Engineer: A binder has to cover greasy side chains while giving nearby charged and polar groups partners as good as the water they lose. How does that play out on a DUF2799 domain-containing protein from Vibrio, whose site mixes all three?

The target sequence is: MNFRNWLSGIVISLLLLGCSASEQSLATQGDWYQIGYRDGIAGHQQRSYRVLHQLGAVQMADYDEGYDDGVTQYCNPDFAYQIGLSGQFYDGVCAGTPAGNQFRMEWQRGWEQYTNH

The starting minibinder, 65 residues long, is: SQQALQEMQKARIKMMMNVYKKMKKMAKKGKGLTKKEAKKFASRMQGIMEYFPEMFQQMQKKQQQ

The two are predicted to dock like this:
Amino acid sequence: MNFRNWLSGIVISLLLLGCSASEQSLATQGDWYQIGYRDGIAGHQQRSYRVLHQLGAVQMADYDEGYDDGVTQYCNPDFAYQIGLSGQFYDGVCAGTPAGNQFRMEWQRGWEQYTNH
Amino acid sequence: SQQALQEMQKARIKMMMNVYKKMKKMAKKGKGLTKKEAKKFASRMQGIMEYFPEMFQQMQKKQQQ
């Protein structure tokens, strides 16, 4: 079996299922990596243990890993203009990264165009 | 607006393509994904698809008002 085809099948199946997984459902399943990843790709601030513990028995190492991966994906300046143009507010999560200043400037350029329409 | 929706779709496609490219590089190293790596990949793809559609829906409702 060609495993390149297997990987494509997994990706397509997940996309086709399109099932919405609530944050509470992910916490019940113990998928703290995905909870963190969702926070990161949305550009939200990293949540503390106290906040996350309200969802269940949090695994902070998995959450932090997912969050860091998500922020790494988010903090690409190539996405920043489009994020700002879409009207998403920037919470400053890329500050302190090498691309942080470029990301903020590109986001602001898109945001200014969004607010002028 | 229609332009804002198009830009969000472009951002989503770029993020999905980046994840796919990383998987392709892992496969080319001559070793398939472990079960743990495959689960991480699935979580990333599901997270991208789940989070961005909700954001589009909220933007659409605001613009229709």
């Amino acid at each position: 079996m060609n495993f390149r085809n297997w990987l494509s099948g997994i990706v397509i199946s997940l996309l086709l299922l399109g099932c919405s997984a609530s944050e509470q459902s992910l916490a019940t399943q113990g998928d703290w990596y995905q909870i963190g990843y969702r926070d990161g790709i949305a550009g939200h601030q990293q949540r503390s243990y106290r906040v996350l513990h309200q969802l269940g028995a949090v695994q902070m190492a998995d959450y932090d890993e997912g969050y860091d991966d998500g922020v790494t994906q988010y903090c690409n300046p190539d996405f920043a203009y489009q994020i700002g143009l879409s009207g998403q507010f920037y919470d400053g999560v890329c500050a302190g990264t090498p691309a942080g200043n470029q990301f903020r400037m590109e986001w602001q350029r898109g945001w200014e165009q969004y607010t002028n329409h | 607006s229609q332009q804002a929706l198009q830009e969000m779709q472009k951002a989503r496609i770029k993020m999905m393509m980046n994840v796919y490219k990383k998987m392709k590089k892992m496969a080319k190293k001559g070793k398939g994904l472990t079960k743990k790596e495959a689960k991480k990949f699935a979580s990333r793809m599901q997270g991208i698809m789940e989070y961005f559609p909700e954001m589009f829906q909220q933007m659409q409702k605001k613009q229709q008002q």

Analyst: Every structure and every effect on binding here is a computed prediction, with no measurement behind it. The binder meets the target with two helices. Each mutant is made from, and compared with, the working design, meaning the best one so far.

Engineer: For the S43K mutant, how does binding to the target change?

Analyst: Predicted binding deteriorates. Binder Ser43, in the second helix, hydrogen-bonds to target Asp31 and rests against Tyr33 and Gln34. With lysine, the binder cannot be placed reliably. A long side chain may not fit there, so serine stays.

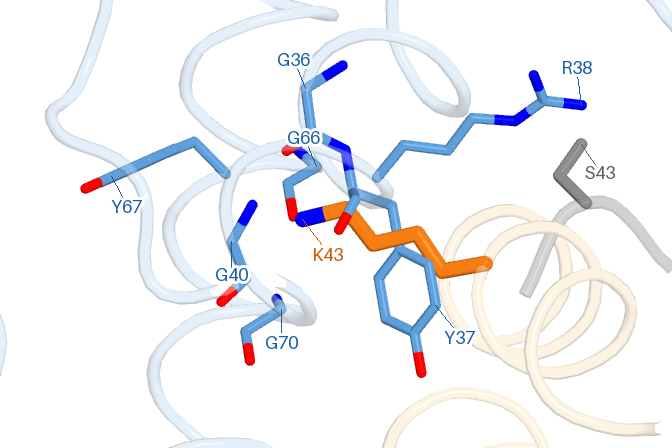
S43K overlaid on the earlier pose, with the old side chain gray, the new one orange and target residues, including Tyr37, Arg38 and Tyr67, blue. Throughout, dashed lines are the polar contacts of just the one model drawn; a bond that most other predictions lack is treated as absent in the text.

Engineer: Which direction does binding move with M15Y+R44I+E50M?

Analyst: Downward, in the prediction. Binder Met15 lies against target Gln73 and Phe79, binder Arg44 bonds to target Tyr33 and Asp69, and binder Glu50 hydrogen-bonds to target Ser20. The mutant has no dependable arrangement on the target, and the blame cannot be divided among its substitutions. None is kept.

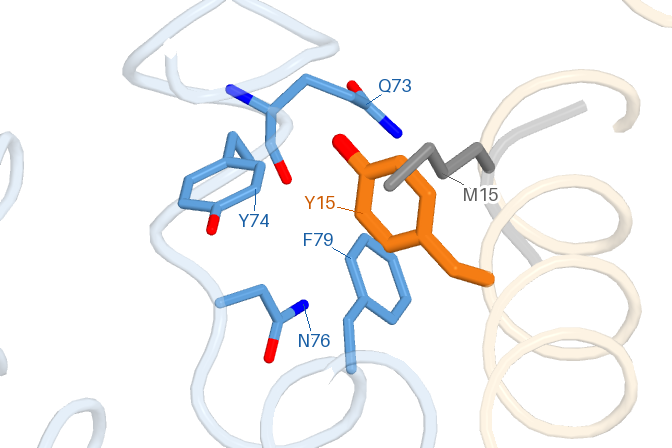
M15Y overlaid on the earlier pose, near target Gln73, Tyr74 and Phe79.

Engineer: Suppose I say A11M would impair recognition of the target. True?

Analyst: Not true; recognition is predicted to improve greatly. Binder Ala11, in the first helix, only grazes target Gln82, whereas methionine reaches target Phe79 and Ile83. Covering that hydrophobic pair is a likely source of the gain. The binder also shifts, giving up some first-helix contacts and bringing its Lys62 against target Tyr114 and His117. This becomes the working design.

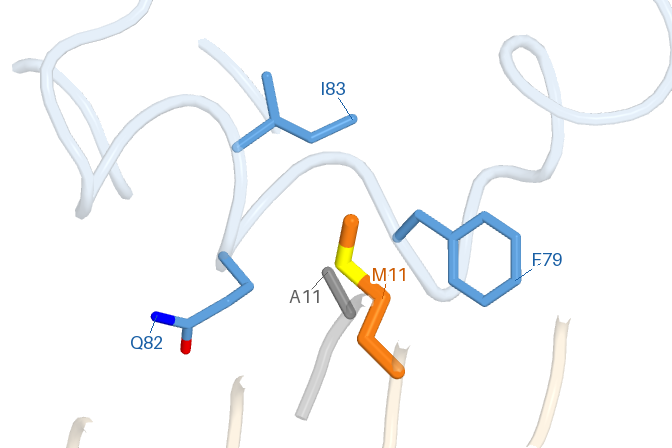
A11M beside target Phe79, Gln82 and Ile83.

Engineer: With E50D, would the binder hold the target more firmly?

Analyst: Yes, more firmly, as modelled. Binder Glu50 hydrogen-bonds to target Ser20 and leans on Arg38, while aspartate, one carbon shorter, forms a salt bridge with that arginine. The shorter arm may position the charge better, though a few contacts elsewhere change too. Asp50 is carried forward.

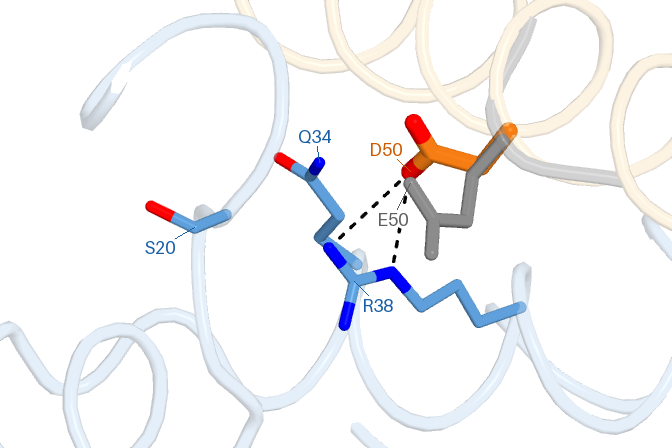
E50D with target Ser20, Gln34 and Arg38.

Engineer: What change in binding, if any, comes with R44A?

Analyst: Essentially none is predicted. Binder Arg44 loses its hydrogen bond to target Tyr33 and its salt bridge with Asp69, while alanine still touches target Tyr37. Those polar bonds may only just repay the cost of displacing water. The working design keeps arginine.

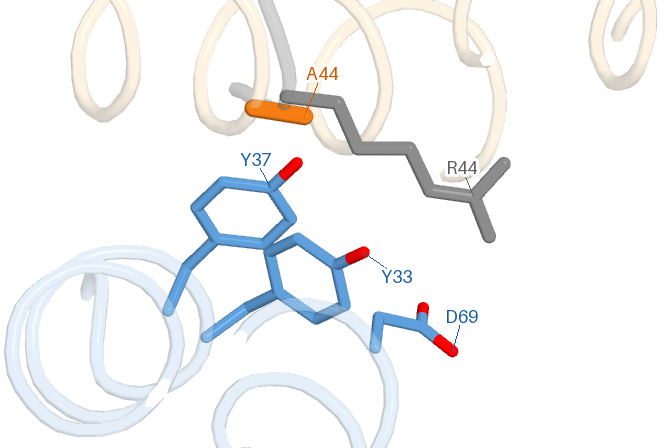
R44A near target Tyr33, Tyr37 and Asp69.

Engineer: Which way does Y51R move binding?

Analyst: Sharply downward, by the prediction. Binder Tyr51, in the second helix, sits against target Ile41, Ala42 and Gln88 and hydrogen-bonds to the last. The arginine mutant yields no trustworthy placement. A flexible, charged side chain is probably a poor cover for that largely nonpolar patch.

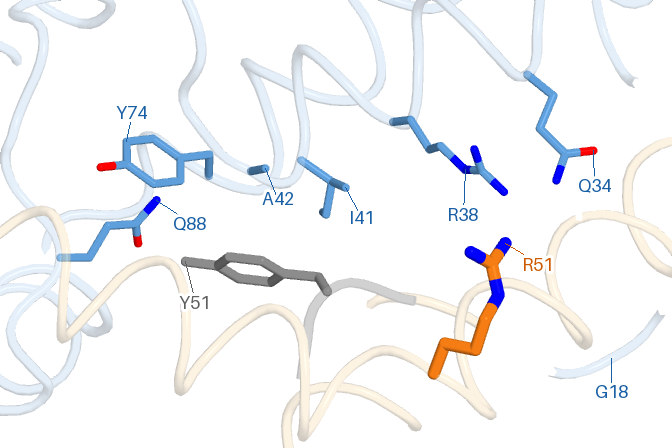
Y51R overlaid on the earlier pose, among target Arg38, Ile41, Ala42 and Gln88.

Engineer: Is it true that Y51I would impair recognition?

Analyst: True, predicted recognition suffers badly. Isoleucine keeps the contact with target Ile41 but misses Ala42 and Gln88, and the binder settles differently. Being hydrophobic is apparently not enough, since this short, branched side chain lacks both the reach and the hydroxyl of tyrosine.

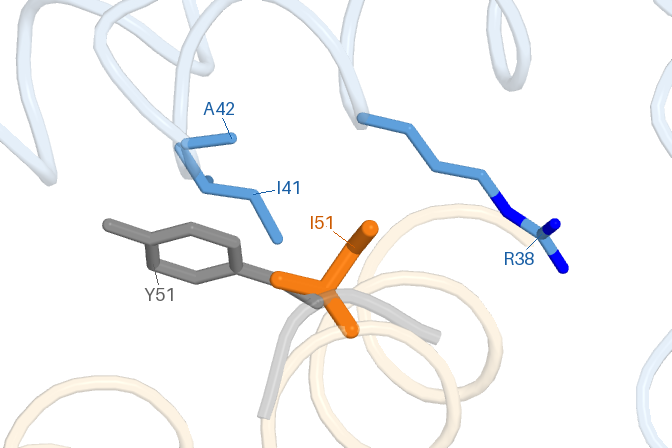
Y51I near target Arg38, Ile41 and Ala42, with the old binder overlaid on the new pose.

Engineer: Would Y51E give a firmer hold?

Analyst: No, the expected hold is much weaker. Of tyrosine's partners, glutamate likewise retains only target Ile41, and binder Lys62 loses its hydrogen bond to the backbone of target Tyr114. A carboxylate beside nonpolar surface is probably costly as well. Tyr51 stays in the binder.

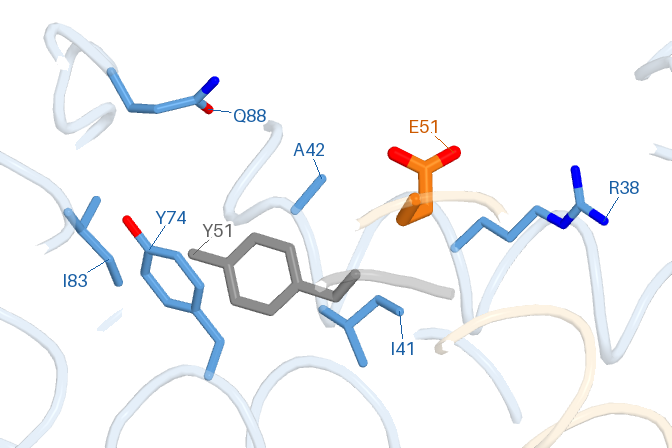
Y51E with target Ile41, Ala42, Tyr74 and Gln88.

Engineer: For R44K, what is the direction of any change?

Analyst: There is no clear change in computed binding. Lysine lies along target Tyr33 and Tyr37 without arginine's hydrogen bond or salt bridge. As with alanine, this suggests those bonds add little overall. The substitution is not adopted.

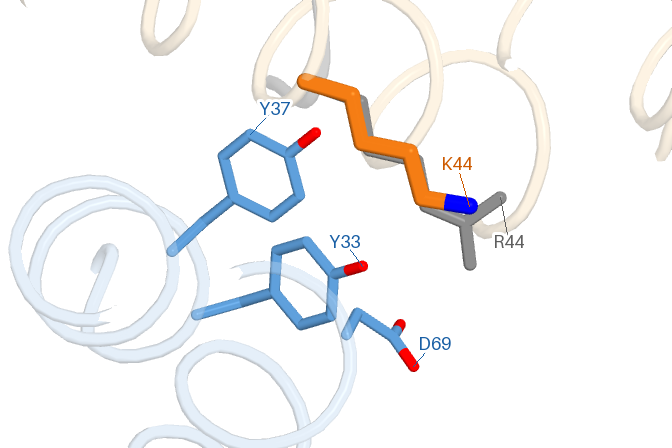
R44K beside target Tyr33, Tyr37 and Asp69.

Engineer: Where does binding go with E7Q?

Analyst: Nowhere; the prediction stays flat. Binder Glu7, early in the first helix, only brushes target Gln82, and glutamine settles more fully against it. Neither the charge nor the closer contact seems to matter much, so the working design stands.

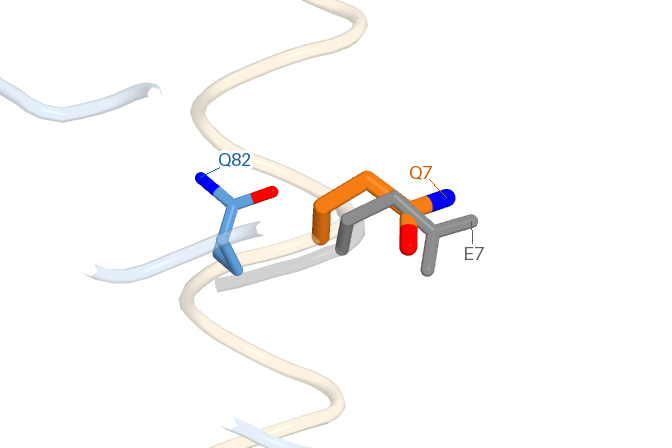
E7Q next to target Gln82.

Engineer: G47S would impair recognition: true or false?

Analyst: True, as modelled. Binder Gly47 makes scant contact with target Tyr37 and Ile41. Serine presses against target Tyr37 and Arg38, while binder Met15, Ser43 and Tyr51 lose packing against target Ile41, Tyr33 and Gln88, respectively. A polar side chain in this close space may unsettle its neighbours. Glycine stays.

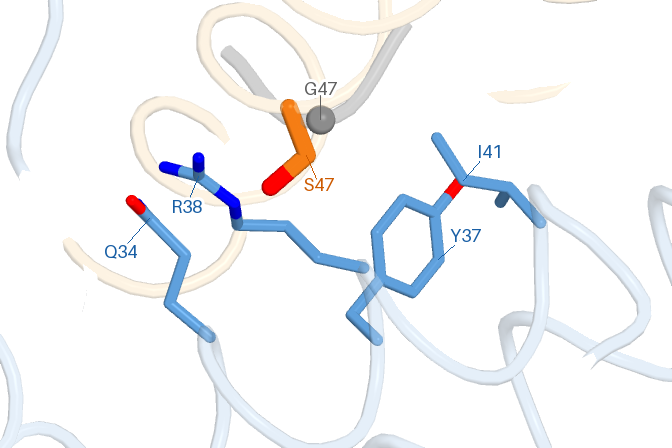
G47S among target Gln34, Tyr37, Arg38 and Ile41.

Engineer: Would the binder hold on more firmly with P53A?

Analyst: Yes, it is predicted to. Neither residue at binder position 53 has a lasting contact with the target, and the only gain is binder Glu7 meeting target Gln82, so contacts explain little. Proline lacks the backbone hydrogen that helices bond through, and alanine plausibly steadies the second helix. Ala53 joins the working design.

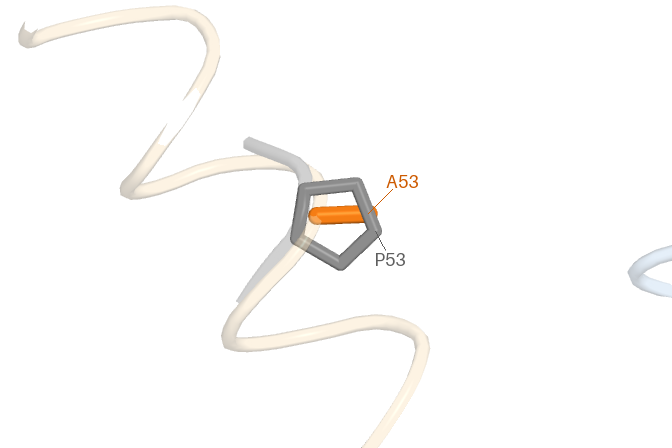
P53A, with no target residue near enough to be drawn.

Engineer: How does binding respond to the reversal, M11A?

Analyst: It deteriorates steeply in the prediction. Alanine touches target Gln82 but gives up methionine's contacts with Phe79 and Ile83, and a new hydrogen bond from binder Glu7 to target Gln82 does not compensate. That strengthens the inference that covering the hydrophobic pair matters. Methionine is retained.

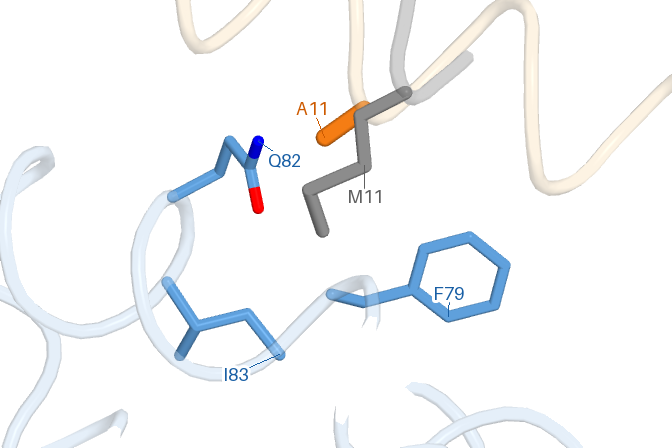
M11A with target Phe79, Gln82 and Ile83.

Engineer: In which direction does G47A take binding?

Analyst: Neither; computed binding is about level. Like serine, alanine meets target Tyr37 and Arg38 and costs binder Met15 and Ser43 some packing, but binder Tyr51 stays against target Gln88. A methyl group may be tolerable where an added hydroxyl is not, although the two mutants also differ at position 53. The working design keeps glycine.

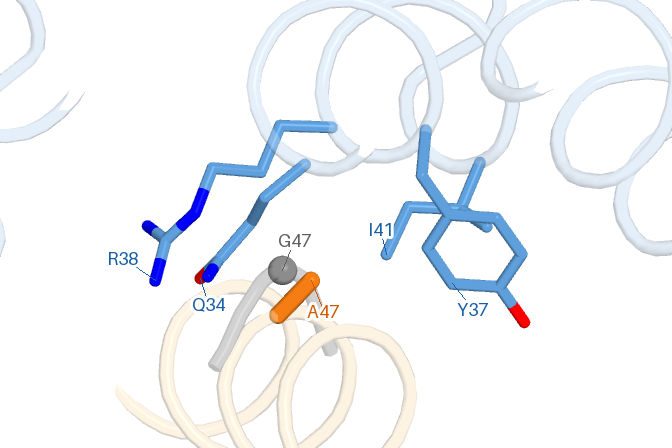
G47A near target Gln34, Tyr37, Arg38 and Ile41.

Engineer: Take the claim that R44A+M55R+K62R would impair recognition. Does it hold?

Analyst: It does not; predicted recognition improves. Binder Met55 touches target Ile83, whereas Arg55 hydrogen-bonds to the backbone and side chain of target Ser86 and lies against Gln88. Binder Arg62 keeps lysine's bond to the backbone of target Tyr114, adding bonds to that side chain and to the backbone of target His117. Binder Ala44 retains only target Tyr37.

Arginine can donate several hydrogen bonds at once, which seems to suit these acceptors. Since R44A alone is neutral in an earlier working design, the new arginines are the likelier cause, but neither is isolated. All three substitutions are carried forward.

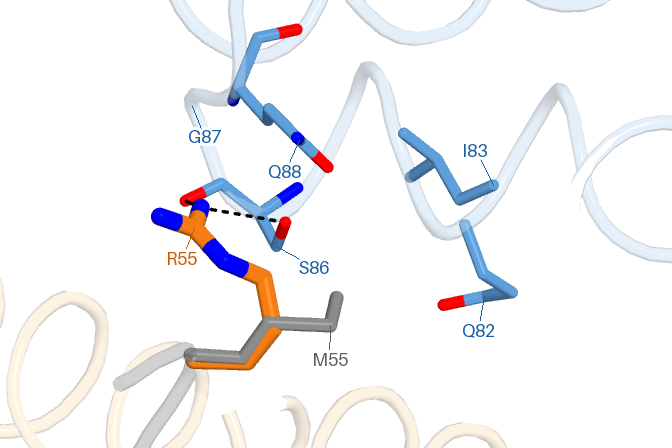
M55R beside target Ile83, Ser86, Gly87 and Gln88.

Engineer: With M8S, would the grip be firmer?

Analyst: No, less firm, according to the prediction. Binder Met8, in the first helix, rests on target Gln82 and Ser86, and serine keeps hold of neither. Binder Arg62 also loses its bond to the backbone of target Tyr114. Methionine's length seems useful even against polar residues, and it stays.

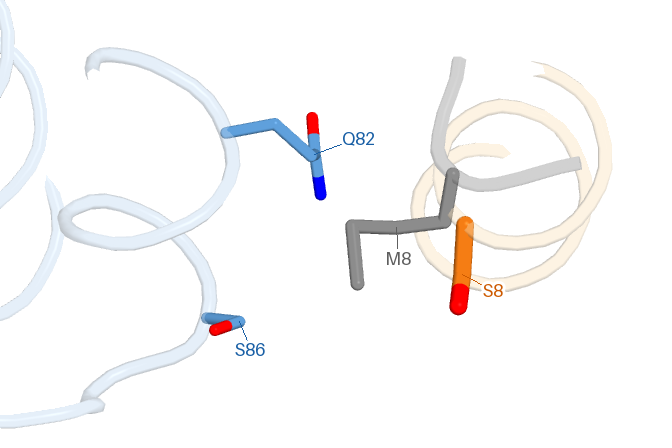
M8S with target Gln82 and Ser86.

Engineer: For A44P+D50E+Y51F, what happens to binding?

Analyst: Modelled binding deteriorates. Binder Pro44 adds contact with target Tyr33 but may strain its helix. Binder Glu50 keeps the bonds that aspartate now makes to target Ser20 and Arg38, so either acid can form the salt bridge. Binder Phe51 still covers target Ile41 and Ala42 and meets Tyr74, but loses Gln88 and its hydrogen bond. Any of the three could contribute, and none is kept.

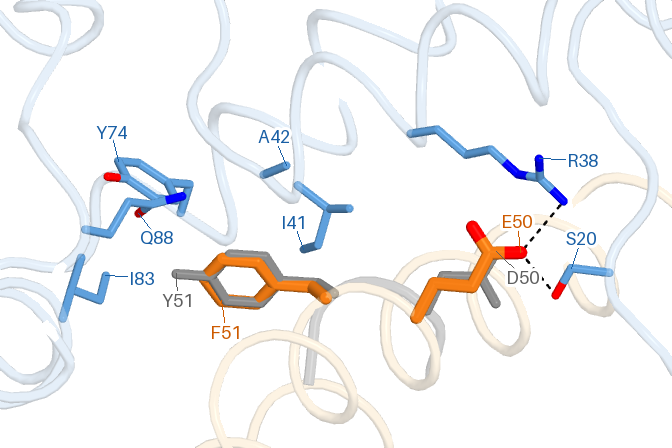
Y51F and D50E among target Ser20, Arg38, Ile41, Tyr74 and Gln88.

Engineer: Which way does binding move with A44Q?

Analyst: It is predicted to stay about where it is. Glutamine keeps alanine's contact with target Tyr37 and restores a hydrogen bond to Tyr33, while contacts elsewhere come and go. Once more, a polar bond from binder position 44 brings no evident benefit, so alanine remains.

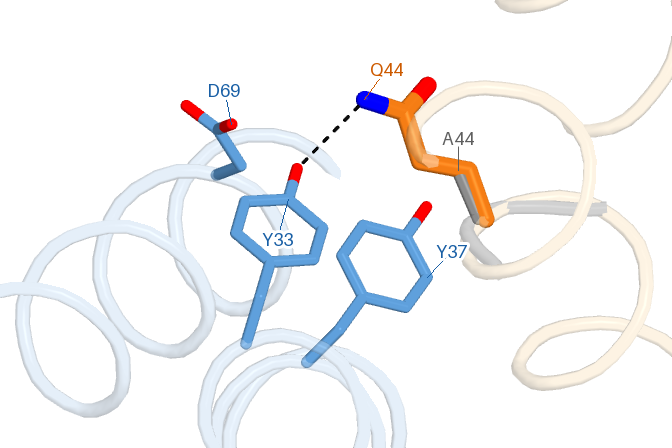
A44Q near target Tyr33, Tyr37 and Asp69.

Engineer: Would it be true to say Q46L+Y51T+R55Y impairs recognition?

Analyst: Yes, recognition is expected to suffer. Binder position 46 only skims the target with either residue. Binder Thr51 keeps just target Ile41, and binder Tyr55 trades arginine's hydrogen bonds to target Ser86 for one to Gln88. The whole binder shifts too. Losing its Tyr51 is a reasonable suspect, given the single substitutions there, but this mutant cannot separate the causes. It is set aside.

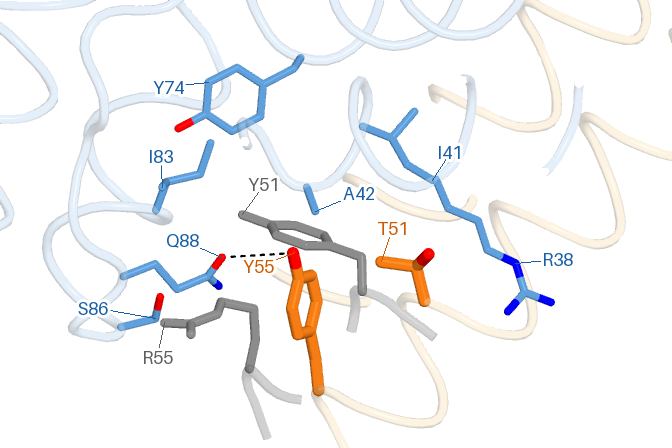
Y51T and R55Y with target Ile41, Ala42, Ser86 and Gln88.

Engineer: Which design comes out best overall?

Analyst: The one carrying A11M+R44A+E50D+P53A+M55R+K62R. It is predicted to bind far better than the start, and its interface is modelled with confidence.

Its sequence is: SQQALQEMQKMRIKMMMNVYKKMKKMAKKGKGLTKKEAKKFASAMQGIMDYFAERFQQMQKRQQQ

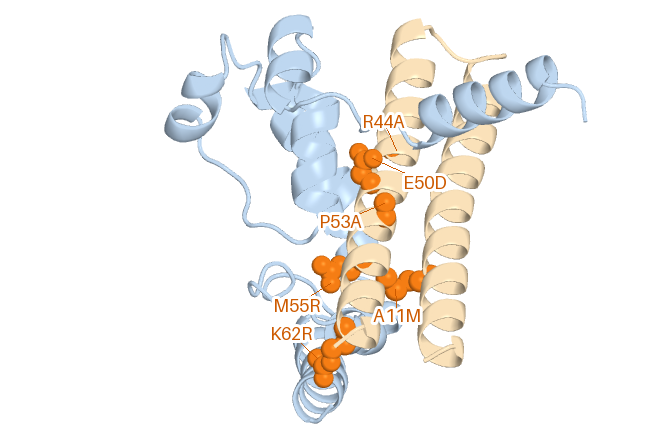
The final complex, with the target pale blue, the binder pale orange and side chains that differ from the start as orange spheres.

Engineer: So what does this target want from a binder?

Analyst: The predictions favor two anchors above all. One is a long hydrophobic side chain, here methionine, at binder position 11, covering target Phe79 and Ile83. The other is tyrosine at binder position 51, covering target Ile41 and Ala42 while hydrogen-bonding to Gln88.

Around them, they favor binder Met8 against target Gln82 and Ser86, binder Asp50 facing target Arg38, and alanine over proline at binder position 53. Binder Arg55 and Arg62, offering hydrogen bonds to target Ser86, Tyr114 and His117, are supported only as part of a combination. Binder position 44 accepts alanine, lysine, glutamine or arginine, and position 7 takes glutamate or glutamine.

In the binder, the predictions argue against shrinking Met8 or Met11, replacing Tyr51 with a charged or short branched residue, and putting lysine at position 43. At position 47, they favor glycine or alanine over serine.